Reshaping a nanobody against a Companilactobacillus YopX domain protein

The nanobody covers a strand near the N-terminus of its target, a YopX protein domain-containing protein from Companilactobacillus, along with neighbouring loops. Its CDR3 pairs with that strand, backbone to backbone. Every structure and binding effect described here is computed, not measured.

Target: MKSQQIWIVKLNNKNDKLNQIMHKNLSYFFLTNQESQLLKDETLTDIPLDDHDPKKVKYVVGVPEETNLVVCLYRVSEKNLEIKDDHFTWIVGKEVDRIPEFNNLEVGDKIQ

Starting nanobody: QVQLQESGGGLVQAGGSLRLSCAASGNTSGIYFMGWYRQAPGKEREFVASITWGGSTNYADSVKGRFTISRDNAKNTVYLQMNSLKPEDTAVYYCAVVELKEGVDILVTIYWGQGTQVTVSS

Computed backbone of the complex, before any changes:
Amino acid sequence: MKSQQIWIVKLNNKNDKLNQIMHKNLSYFFLTNQESQLLKDETLTDIPLDDHDPKKVKYVVGVPEETNLVVCLYRVSEKNLEIKDDHFTWIVGKEVDRIPEFNNLEVGDKIQ
Amino acid sequence: QVQLQESGGGLVQAGGSLRLSCAASGNTSGIYFMGWYRQAPGKEREFVASITWGGSTNYADSVKGRFTISRDNAKNTVYLQMNSLKPEDTAVYYCAVVELKEGVDILVTIYWGQGTQVTVSS
Repeated sequence: MKSQQIWIVKLNNKNDKLNQIMHKNLSYFFLTNQESQLLKDETLTDIPLDDHDPKKVKYVVGVPEETNLVVCLYRVSEKNLEIKDDHFTWIVGKEVDRIPEFNNLEVGDKIQ
Repeated sequence: QVQLQESGGGLVQAGGSLRLSCAASGNTSGIYFMGWYRQAPGKEREFVASITWGGSTNYADSVKGRFTISRDNAKNTVYLQMNSLKPEDTAVYYCAVVELKEGVDILVTIYWGQGTQVTVSS
């Protein structure tokens, strides 16, 4: 039996700059390259390992802590995974429009 | 560790009906929803229908009105009733089960069944 995994990262929405970037993306405004990189770094960097194993994760999805609305989606792979102490980082992630395997999940969808 | 057992595929004449079943077993405590996807030769796998534990359903436009998804929560089993079948419905049908595991973040695991062939002849 095959399986696929998606990591949903809860993003801190108390940082004013990050919150503004997330709101921009939800409102279909284009992000600058700097804004896009900040959102990606906050989503893919220094994630707590908790009880979950990131090695087989194919996609990472960012949601604000309070709303569960998807603000960003990235494709990742194990070869770009760095584990350090109780945290990990995907060094490279490619922004994607949707995740077909999870009901075509895209920016603006709510994860219940 | 979720195990899936699919059944109900086969050969049927156009206009006919089939009912697919998919039973989930093992550690089923985290199941978020169950559904069906299909893949015809030379095509990408496409969504067909899904149902949440609460009974909310979703369908691809191509099957609305002809297919009905349902679930027996006590048996962790999902069914796909396929009526008015057409040759373009010919595909391997895959059961999918989506598990959520909460913590600091959320880990989503999508388990796939082995697939069952549905062939609709004209």

Residues are numbered sequentially along each chain, not by an antibody scheme. All changes are in the binder, and each round starts from the template, the best design so far.

1. Problem: Binder Val104 hydrogen-bonds through its backbone to target Asp50, Leu107 rests on target Gln5 and His52, and Thr109 bonds to target Gln5. Does Val104Leu+Leu107Met+Thr109Ser impair binding? Solution: Yes, predicted binding is impaired. Met107 additionally reaches target Trp7 and Val57, but Ser109 keeps only its hydrogen bond, and binder Ile110 leaves target Phe102. The lost packing may outweigh the gains.

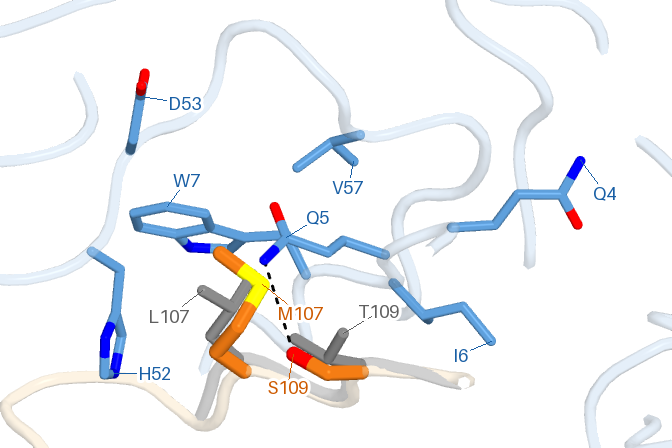
Leu107Met+Thr109Ser beside target Gln5, Trp7 and His52, with old side chains gray, new ones orange and target residues blue. In every panel, a dashed line is a polar contact in that particular model; a bond that most other predictions lack is treated as absent in the text.

2. Problem: Binder Gly103 grazes target Asp50 and His52, while Ile110 pairs with target Gln4 and lies against Glu101 and Phe102. How does Gly103Arg+Ile110Thr compare with the template? Solution: It falls short in predicted affinity. The binder shifts, Arg103 finds no stable partner, and Thr110 has only a backbone bond to target Ser3. Either a stiffer loop or the lost hydrophobic contact could be responsible.

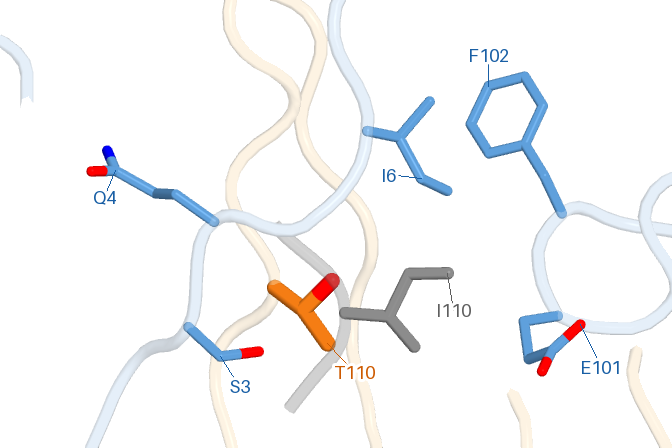
Ile110Thr near target Ser3, Gln4, Glu101 and Phe102.

3. Problem: Binder Tyr32 touches target Gln112, and Asp105 lies on target Trp7 and Val9, bonding to Trp7 and the Lys10 backbone. Is Tyr32Phe+Asp105Tyr predicted to bind more strongly? Solution: No, it appears to bind more weakly. Phe32 meets target Phe102, and Tyr105 meets target Trp7 and Asp50. The aspartate's hydrogen bonds vanish along with others in CDR3, plausibly loosening the loop.

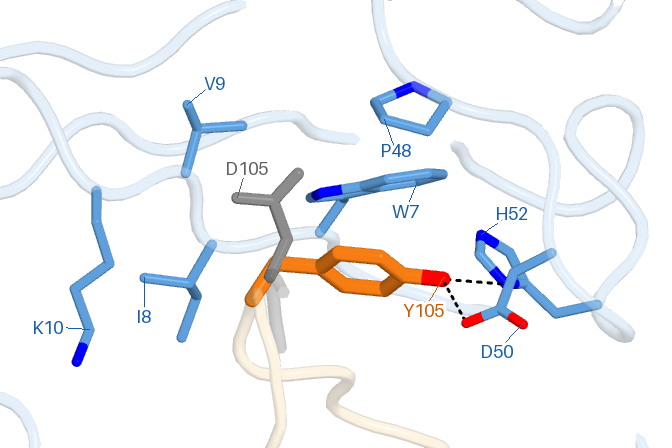
Asp105Tyr among target Trp7, Val9, Lys10 and Asp50.

4. Problem: Binder Gly54 has no lasting contact, and Leu107 rests on target Gln5 and His52. If we make Gly54Asp+Leu107Tyr, do we lose affinity? Solution: No, we gain predicted affinity, and this becomes the template. Tyr107 lies against target Trp7, Asp50 and His52 and hydrogen-bonds to Asp50. A ring with a hydroxyl seems suited to this aromatic and acidic patch. Asp54 has no steady partner, so the tyrosine is the likelier cause, though neither is tested alone.

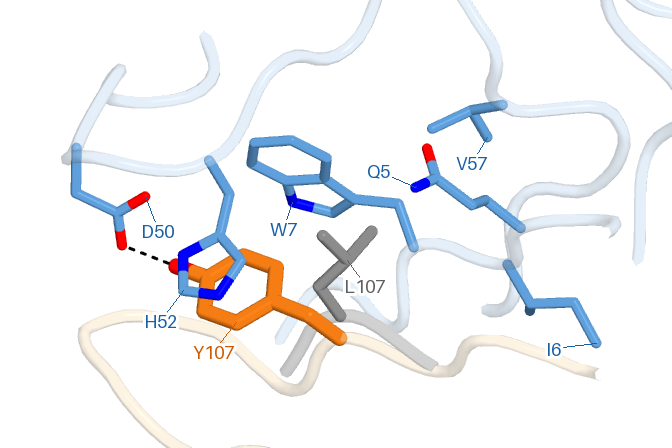
Leu107Tyr with target Trp7, Asp50 and His52.

5. Problem: Binder Val104 skims target Lys10, Pro48 and Asp50, and Tyr107 occupies the target's Trp7, Asp50 and His52 patch. Does Val104Tyr+Tyr107Arg impair binding? Solution: Yes, predicted binding is severely impaired. Tyr104 touches target Pro48 and Arg107 forms a salt bridge with target Asp50, but contacts elsewhere with target Ile8, Asn103 and Gln112 drop away. Charge pairing may be a poor substitute for the ring's fit.

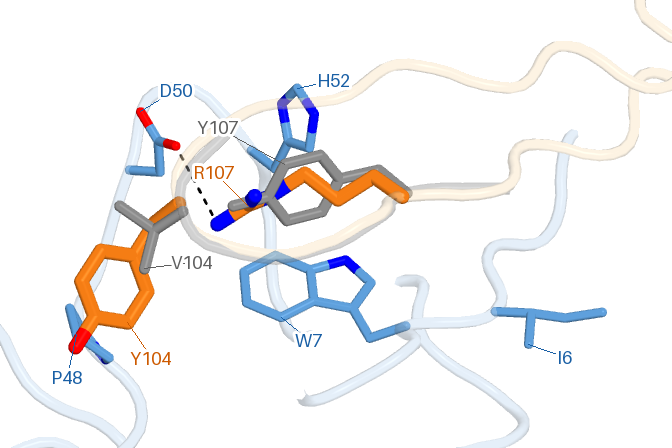
Val104Tyr+Tyr107Arg near target Trp7, Pro48 and Asp50.

6. Problem: Binder Ser29 has no stable partner, and Phe33 sits on target Phe102 and Asn103. How does Ser29Phe+Phe33Tyr compare with the template? Solution: Its predicted affinity matches closely, and the template stays. Phe29 remains unengaged, while Tyr33 keeps the packing and bonds to the backbone of target Asn103. That bond perhaps only repays the cost of taking the hydroxyl out of water.

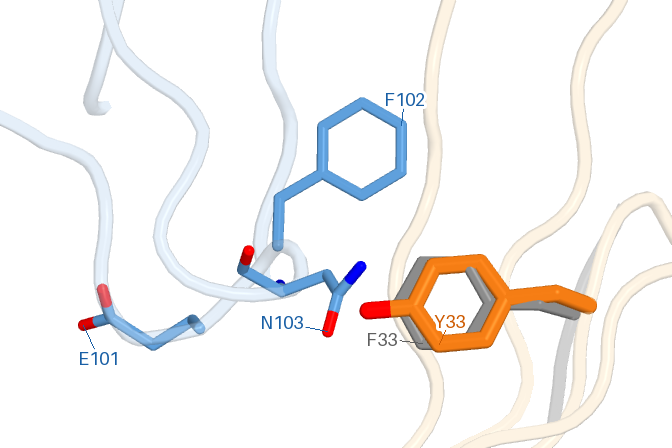
Phe33Tyr beside target Phe102 and Asn103.

7. Problem: Binder Ile106 pairs with target Ile8 and touches Lys10, while Tyr107 bonds to target Asp50 beside Trp7 and His52. Is Ile106Leu+Tyr107Trp predicted to bind more strongly? Solution: No, it appears far weaker. Leu106 keeps the same partners, and Trp107 adds target Gln5, Val57 and a bond to His52. These contacts do not explain the drop, though leucine does favor strands less than isoleucine.

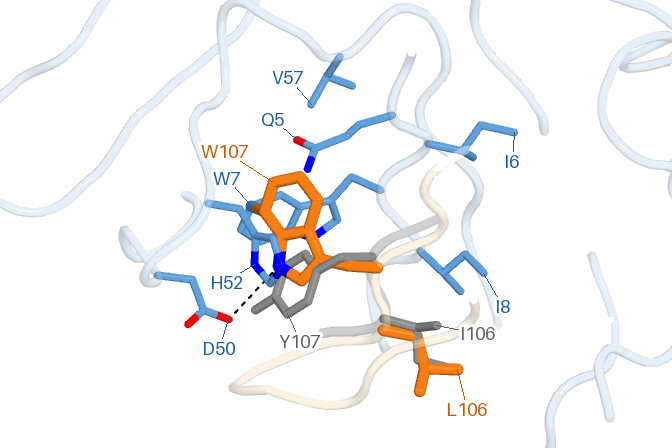
Ile106Leu+Tyr107Trp with target Trp7, Ile8, Asp50 and His52.

8. Problem: Binder Leu100 touches target Gln112, and Asp105 lies along the target strand, bonding to its Trp7 and Lys10. If we make Leu100Val+Asp105Phe, do we lose affinity? Solution: Yes, computed affinity falls sharply. Val100 loses contact, and Phe105 sits on target Trp7, Val9 and Ile47 without hydrogen bonds. The ring may be too bulky here, though shortening residue 100 could also matter.

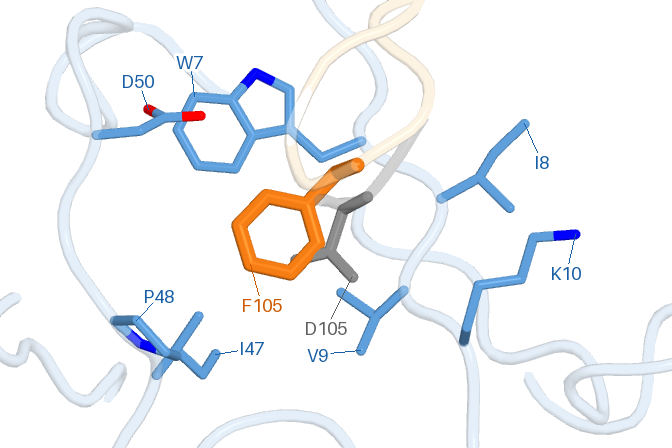
Asp105Phe among target Trp7, Val9 and Ile47.

9. Problem: Binder Trp53 has no steady contact, Asp105 bonds to target Trp7 and Lys10, and Ile110 pairs with target Gln4 and touches Ile6 and Glu101. Does Trp53Arg+Asp105Leu+Ile110Val impair binding? Solution: No; predicted binding is left about the same, and the template stays. Arg53 finds no partner, Leu105 meets target Trp7, Val9 and Ile47, and Val110 loses target Ile6. Hydrophobic gains at 105 may offset the losses.

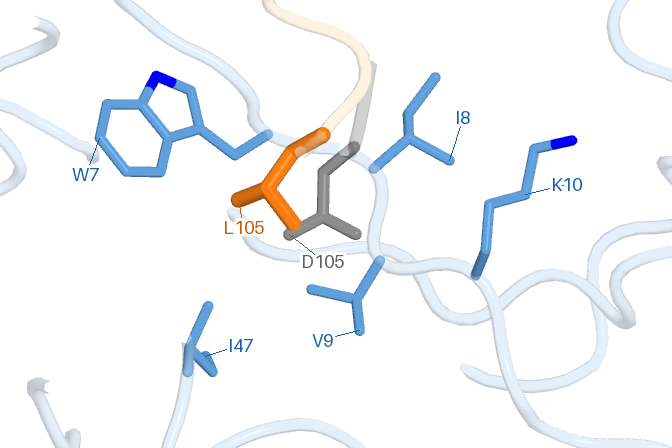
Asp105Leu near target Trp7, Val9, Lys10 and Ile47.

10. Problem: Binder Tyr32 touches target Phe102 and bonds to the Gln112 backbone, while binder Ser50 and Asn58 bond to target Asn103. How does Tyr32Leu+Ser50Leu+Asn58Gln compare with the template? Solution: It is predicted to fall far short. The complex cannot be modelled reliably, so there are no new contacts to read. Crowding of target Asn103 by Leu50 is one guess.

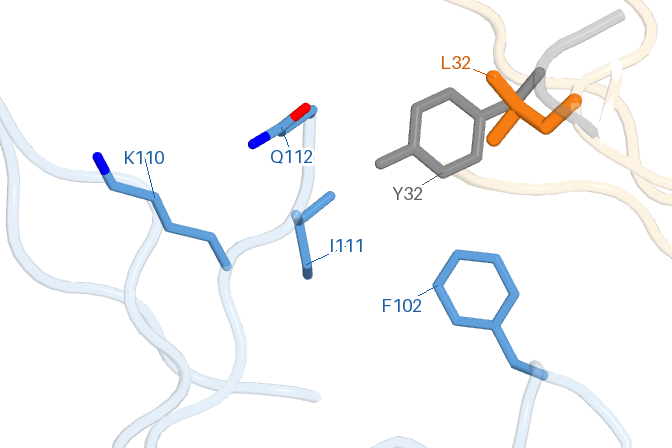
Tyr32Leu with target Phe102 and Gln112.

11. Problem: Binder Asn58 bonds to target Asn103, and Asp105 to target Trp7 and Lys10. Is Asn58Lys+Asp105Leu predicted to bind more strongly? Solution: Yes, it appears stronger, and both changes enter the template. Lys58 bonds to the backbones of target Asn103 and Asn104 and forms a salt bridge with target Asp109. Leu105 again covers target Trp7, Val9 and Ile47. Since round 9 includes that leucine without a gain, lysine's reach and charge probably help, although the other changes in that round blur the comparison.

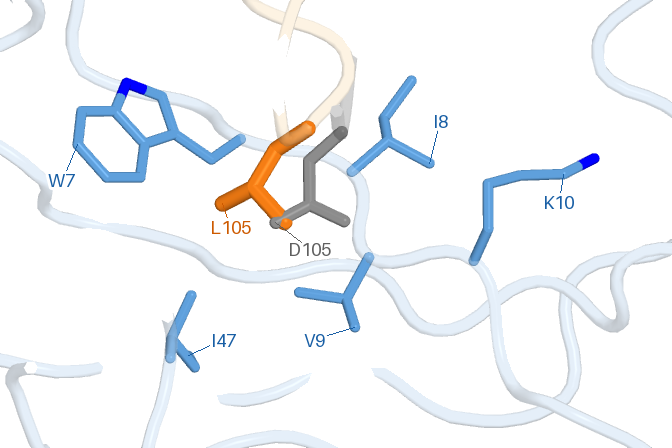
Asp105Leu beside target Trp7, Val9 and Ile47.

12. Problem: Binder Tyr32 touches target Phe102, Ile111 and Gln112, and Ile110 pairs with target Ser3 and touches Glu101. If we make Tyr32His+Ile110Val, do we lose affinity? Solution: Yes, predicted affinity falls. His32 retains only a bond to the backbone of target Gln112, and Val110 pairs with target Gln4 instead. Binder Tyr37 and Lys58 also lose bonds, suggesting a looser hold on the target's Asn103 loop.

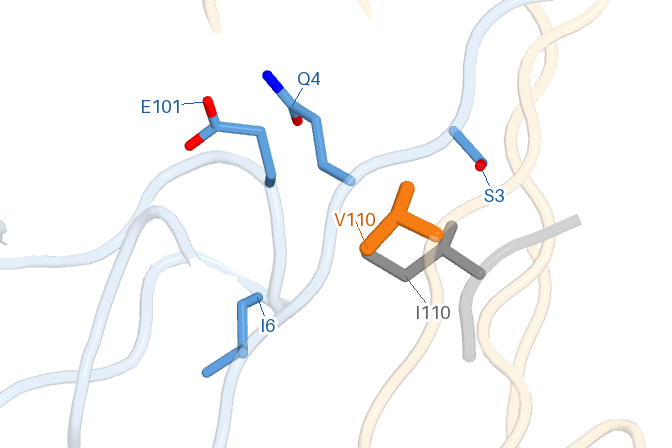
Ile110Val near target Ser3, Gln4 and Glu101.

13. Problem: Binder Tyr32 contacts target Phe102, Ile111 and Gln112, Phe33 sits on target Phe102 and Asn103, and Ser50 bonds to target Asn103. Does Tyr32His+Phe33Tyr+Ser50Ala impair binding? Solution: No, it improves predicted binding and becomes the template. His32 holds target Gln112, Tyr33 bonds to the backbones of target Lys110 and Gln112, and Ala50 nestles against target Asn103. Earlier variants carrying His32 or Tyr33 show no gain, so the benefit may come from the small alanine or from the combination.

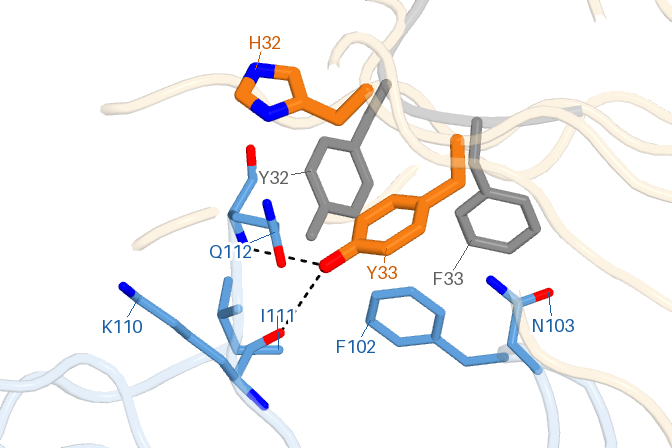
Tyr32His+Phe33Tyr with target Phe102, Lys110 and Gln112.

14. Problem: Binder Ser56 grazes target Gln112, Ile110 pairs with target Ser3 and covers Glu101 and Phe102, and Tyr111 touches target Lys2. How does Ser56Gly+Ile110Tyr+Tyr111Trp compare with the template? Solution: Its computed affinity falls far short. Gly56 is unengaged, Tyr110 bonds to the backbone of target Glu101 but leaves Phe102, and Trp111 moves to target Met1 and Ser3. Binder Tyr33 and Trp53 lose their bonds to the target's C-terminal backbone, perhaps because the larger rings reseat the binder.

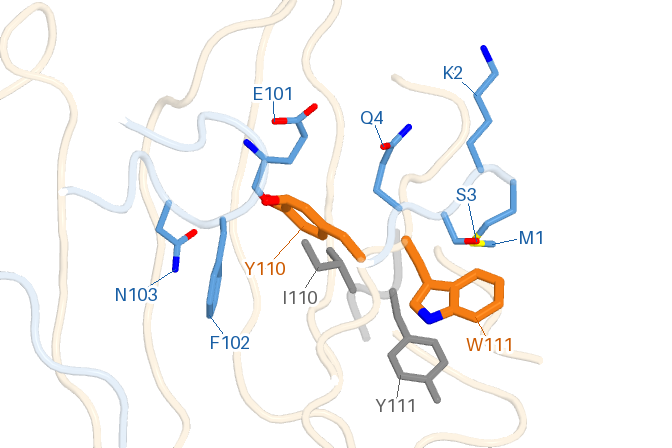
Ile110Tyr+Tyr111Trp near target Met1, Ser3, Glu101 and Phe102.

15. Problem: Binder Leu100 brushes target Phe102 and Ile111, while Tyr107 lies on target Trp7 and His52 and bonds to Asp50. Is Leu100Tyr+Tyr107Lys predicted to bind more strongly? Solution: No, it appears much weaker. Tyr100 settles against target Phe102 and Ile111, and Lys107 forms a salt bridge with target Asp50, but binder Tyr33, Tyr37 and Ala50 lose contacts. As in round 5, a positive charge may not replace the ring, though bulk at 100 could contribute.

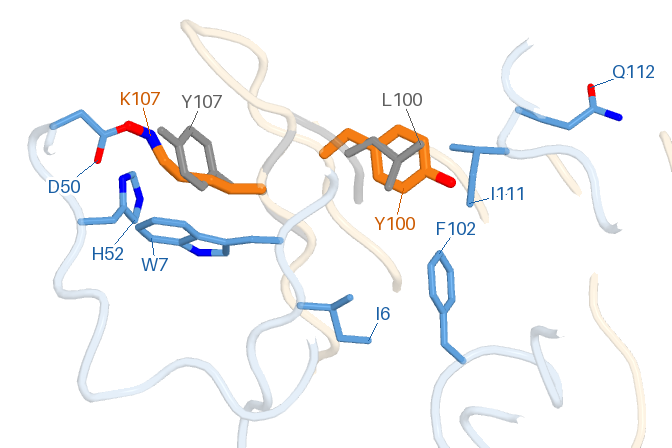
Leu100Tyr+Tyr107Lys with target Trp7, Asp50, Phe102 and Ile111.

16. Problem: Binder Lys58 engages target Asn103, Asn104 and Asp109, Leu105 covers target Trp7, Val9 and Ile47, and Tyr111 touches target Lys2. If we make Lys58Leu+Leu105Ile+Tyr111Trp, do we lose affinity? Solution: Yes, predicted affinity falls steeply. Ile105 keeps the same partners and Trp111 moves to target Met1 and Ser3, but Leu58 scarcely reaches target Asn103. Losing the lysine's polar network is a likely cost, as are lost bonds from binder His32 and Tyr33.

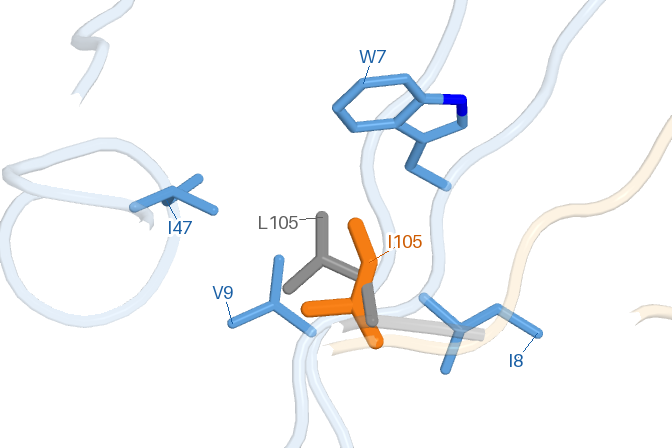
Leu105Ile among target Trp7, Val9 and Ile47.

17. Problem: Binder Ala50 rests on target Asn103, and Thr52 on target Gln112. Does Ala50Arg+Thr52Glu impair binding? Solution: Yes, modelled binding is greatly impaired. Arg50 bonds to target Asn103, but Glu52 loses contact and binder Tyr33 releases target Lys110 and Gln112. Arginine may need more room than this site offers, echoing the leucine of round 10.

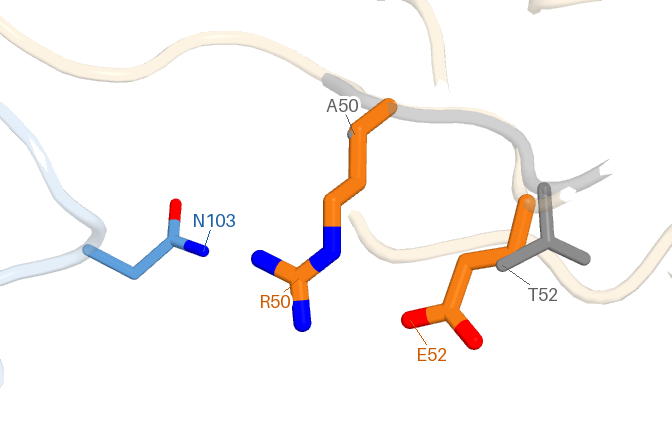
Ala50Arg+Thr52Glu beside target Asn103, with the old binder laid onto the new pose.

18. Problem: Binder Leu105 covers target Trp7, Val9 and Ile47, Tyr107 engages target Trp7, Asp50 and His52, and Thr109 touches target Lys2 and bonds to Gln4. How does Leu105Tyr+Tyr107Pro+Thr109Ser compare with the template? Solution: It falls far short in predicted affinity. Tyr105 trades target Trp7 for Pro48, Pro107 keeps only target Trp7, and Ser109 keeps only its bond. Proline also suits strands poorly and may strain the CDR3 pairing.

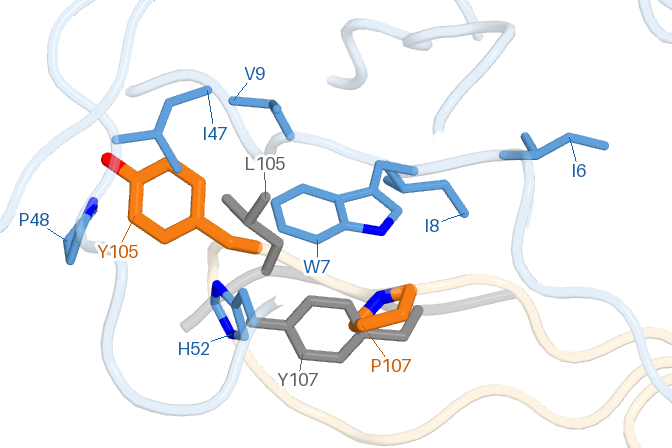
Leu105Tyr+Tyr107Pro near target Trp7, Val9, Ile47 and Pro48.

The best design comes from round 13 and carries Tyr32His+Phe33Tyr+Ser50Ala+Gly54Asp+Asn58Lys+Asp105Leu+Leu107Tyr. It is predicted to bind far better than the start, with a confidently modelled interface.

Final nanobody: QVQLQESGGGLVQAGGSLRLSCAASGNTSGIHYMGWYRQAPGKEREFVAAITWDGSTKYADSVKGRFTISRDNAKNTVYLQMNSLKPEDTAVYYCAVVELKEGVLIYVTIYWGQGTQVTVSS

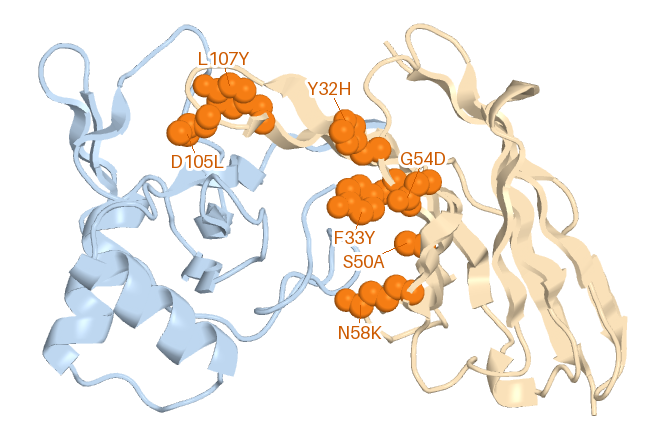
The whole final complex, with the target pale blue, the binder pale orange and side chains that differ from the start as orange spheres.

What does this target want from a binder? The predictions favor a CDR3 strand in which binder Ile106, Val108 and Ile110, all hydrophobic and beta-branched, pair with target Ile8, Ile6 and Ser3. Between and beside them, they favor leucine at 105, against target Trp7, Val9 and Ile47, and tyrosine at 107, offering a ring to target Trp7 and His52 and a hydrogen bond to Asp50.

Along the target's C-terminal stretch, they favor binder His32 and Tyr33 bonding to exposed backbone, together with a small residue at binder position 50 and a lysine at 58 that reaches target Asp109. Framework Tyr37 and Phe47 support this side of the interface.

Because changes come in groups, the cautions are inferences. The predictions disfavor aromatic rings at binder position 105, any tested replacement of Tyr107, bulk at 50, leucine at 58, threonine or tyrosine at 110, and tryptophan at 111. They also favor keeping both regions seated, since a new salt bridge or extra packing in one often comes with lost contacts in the other.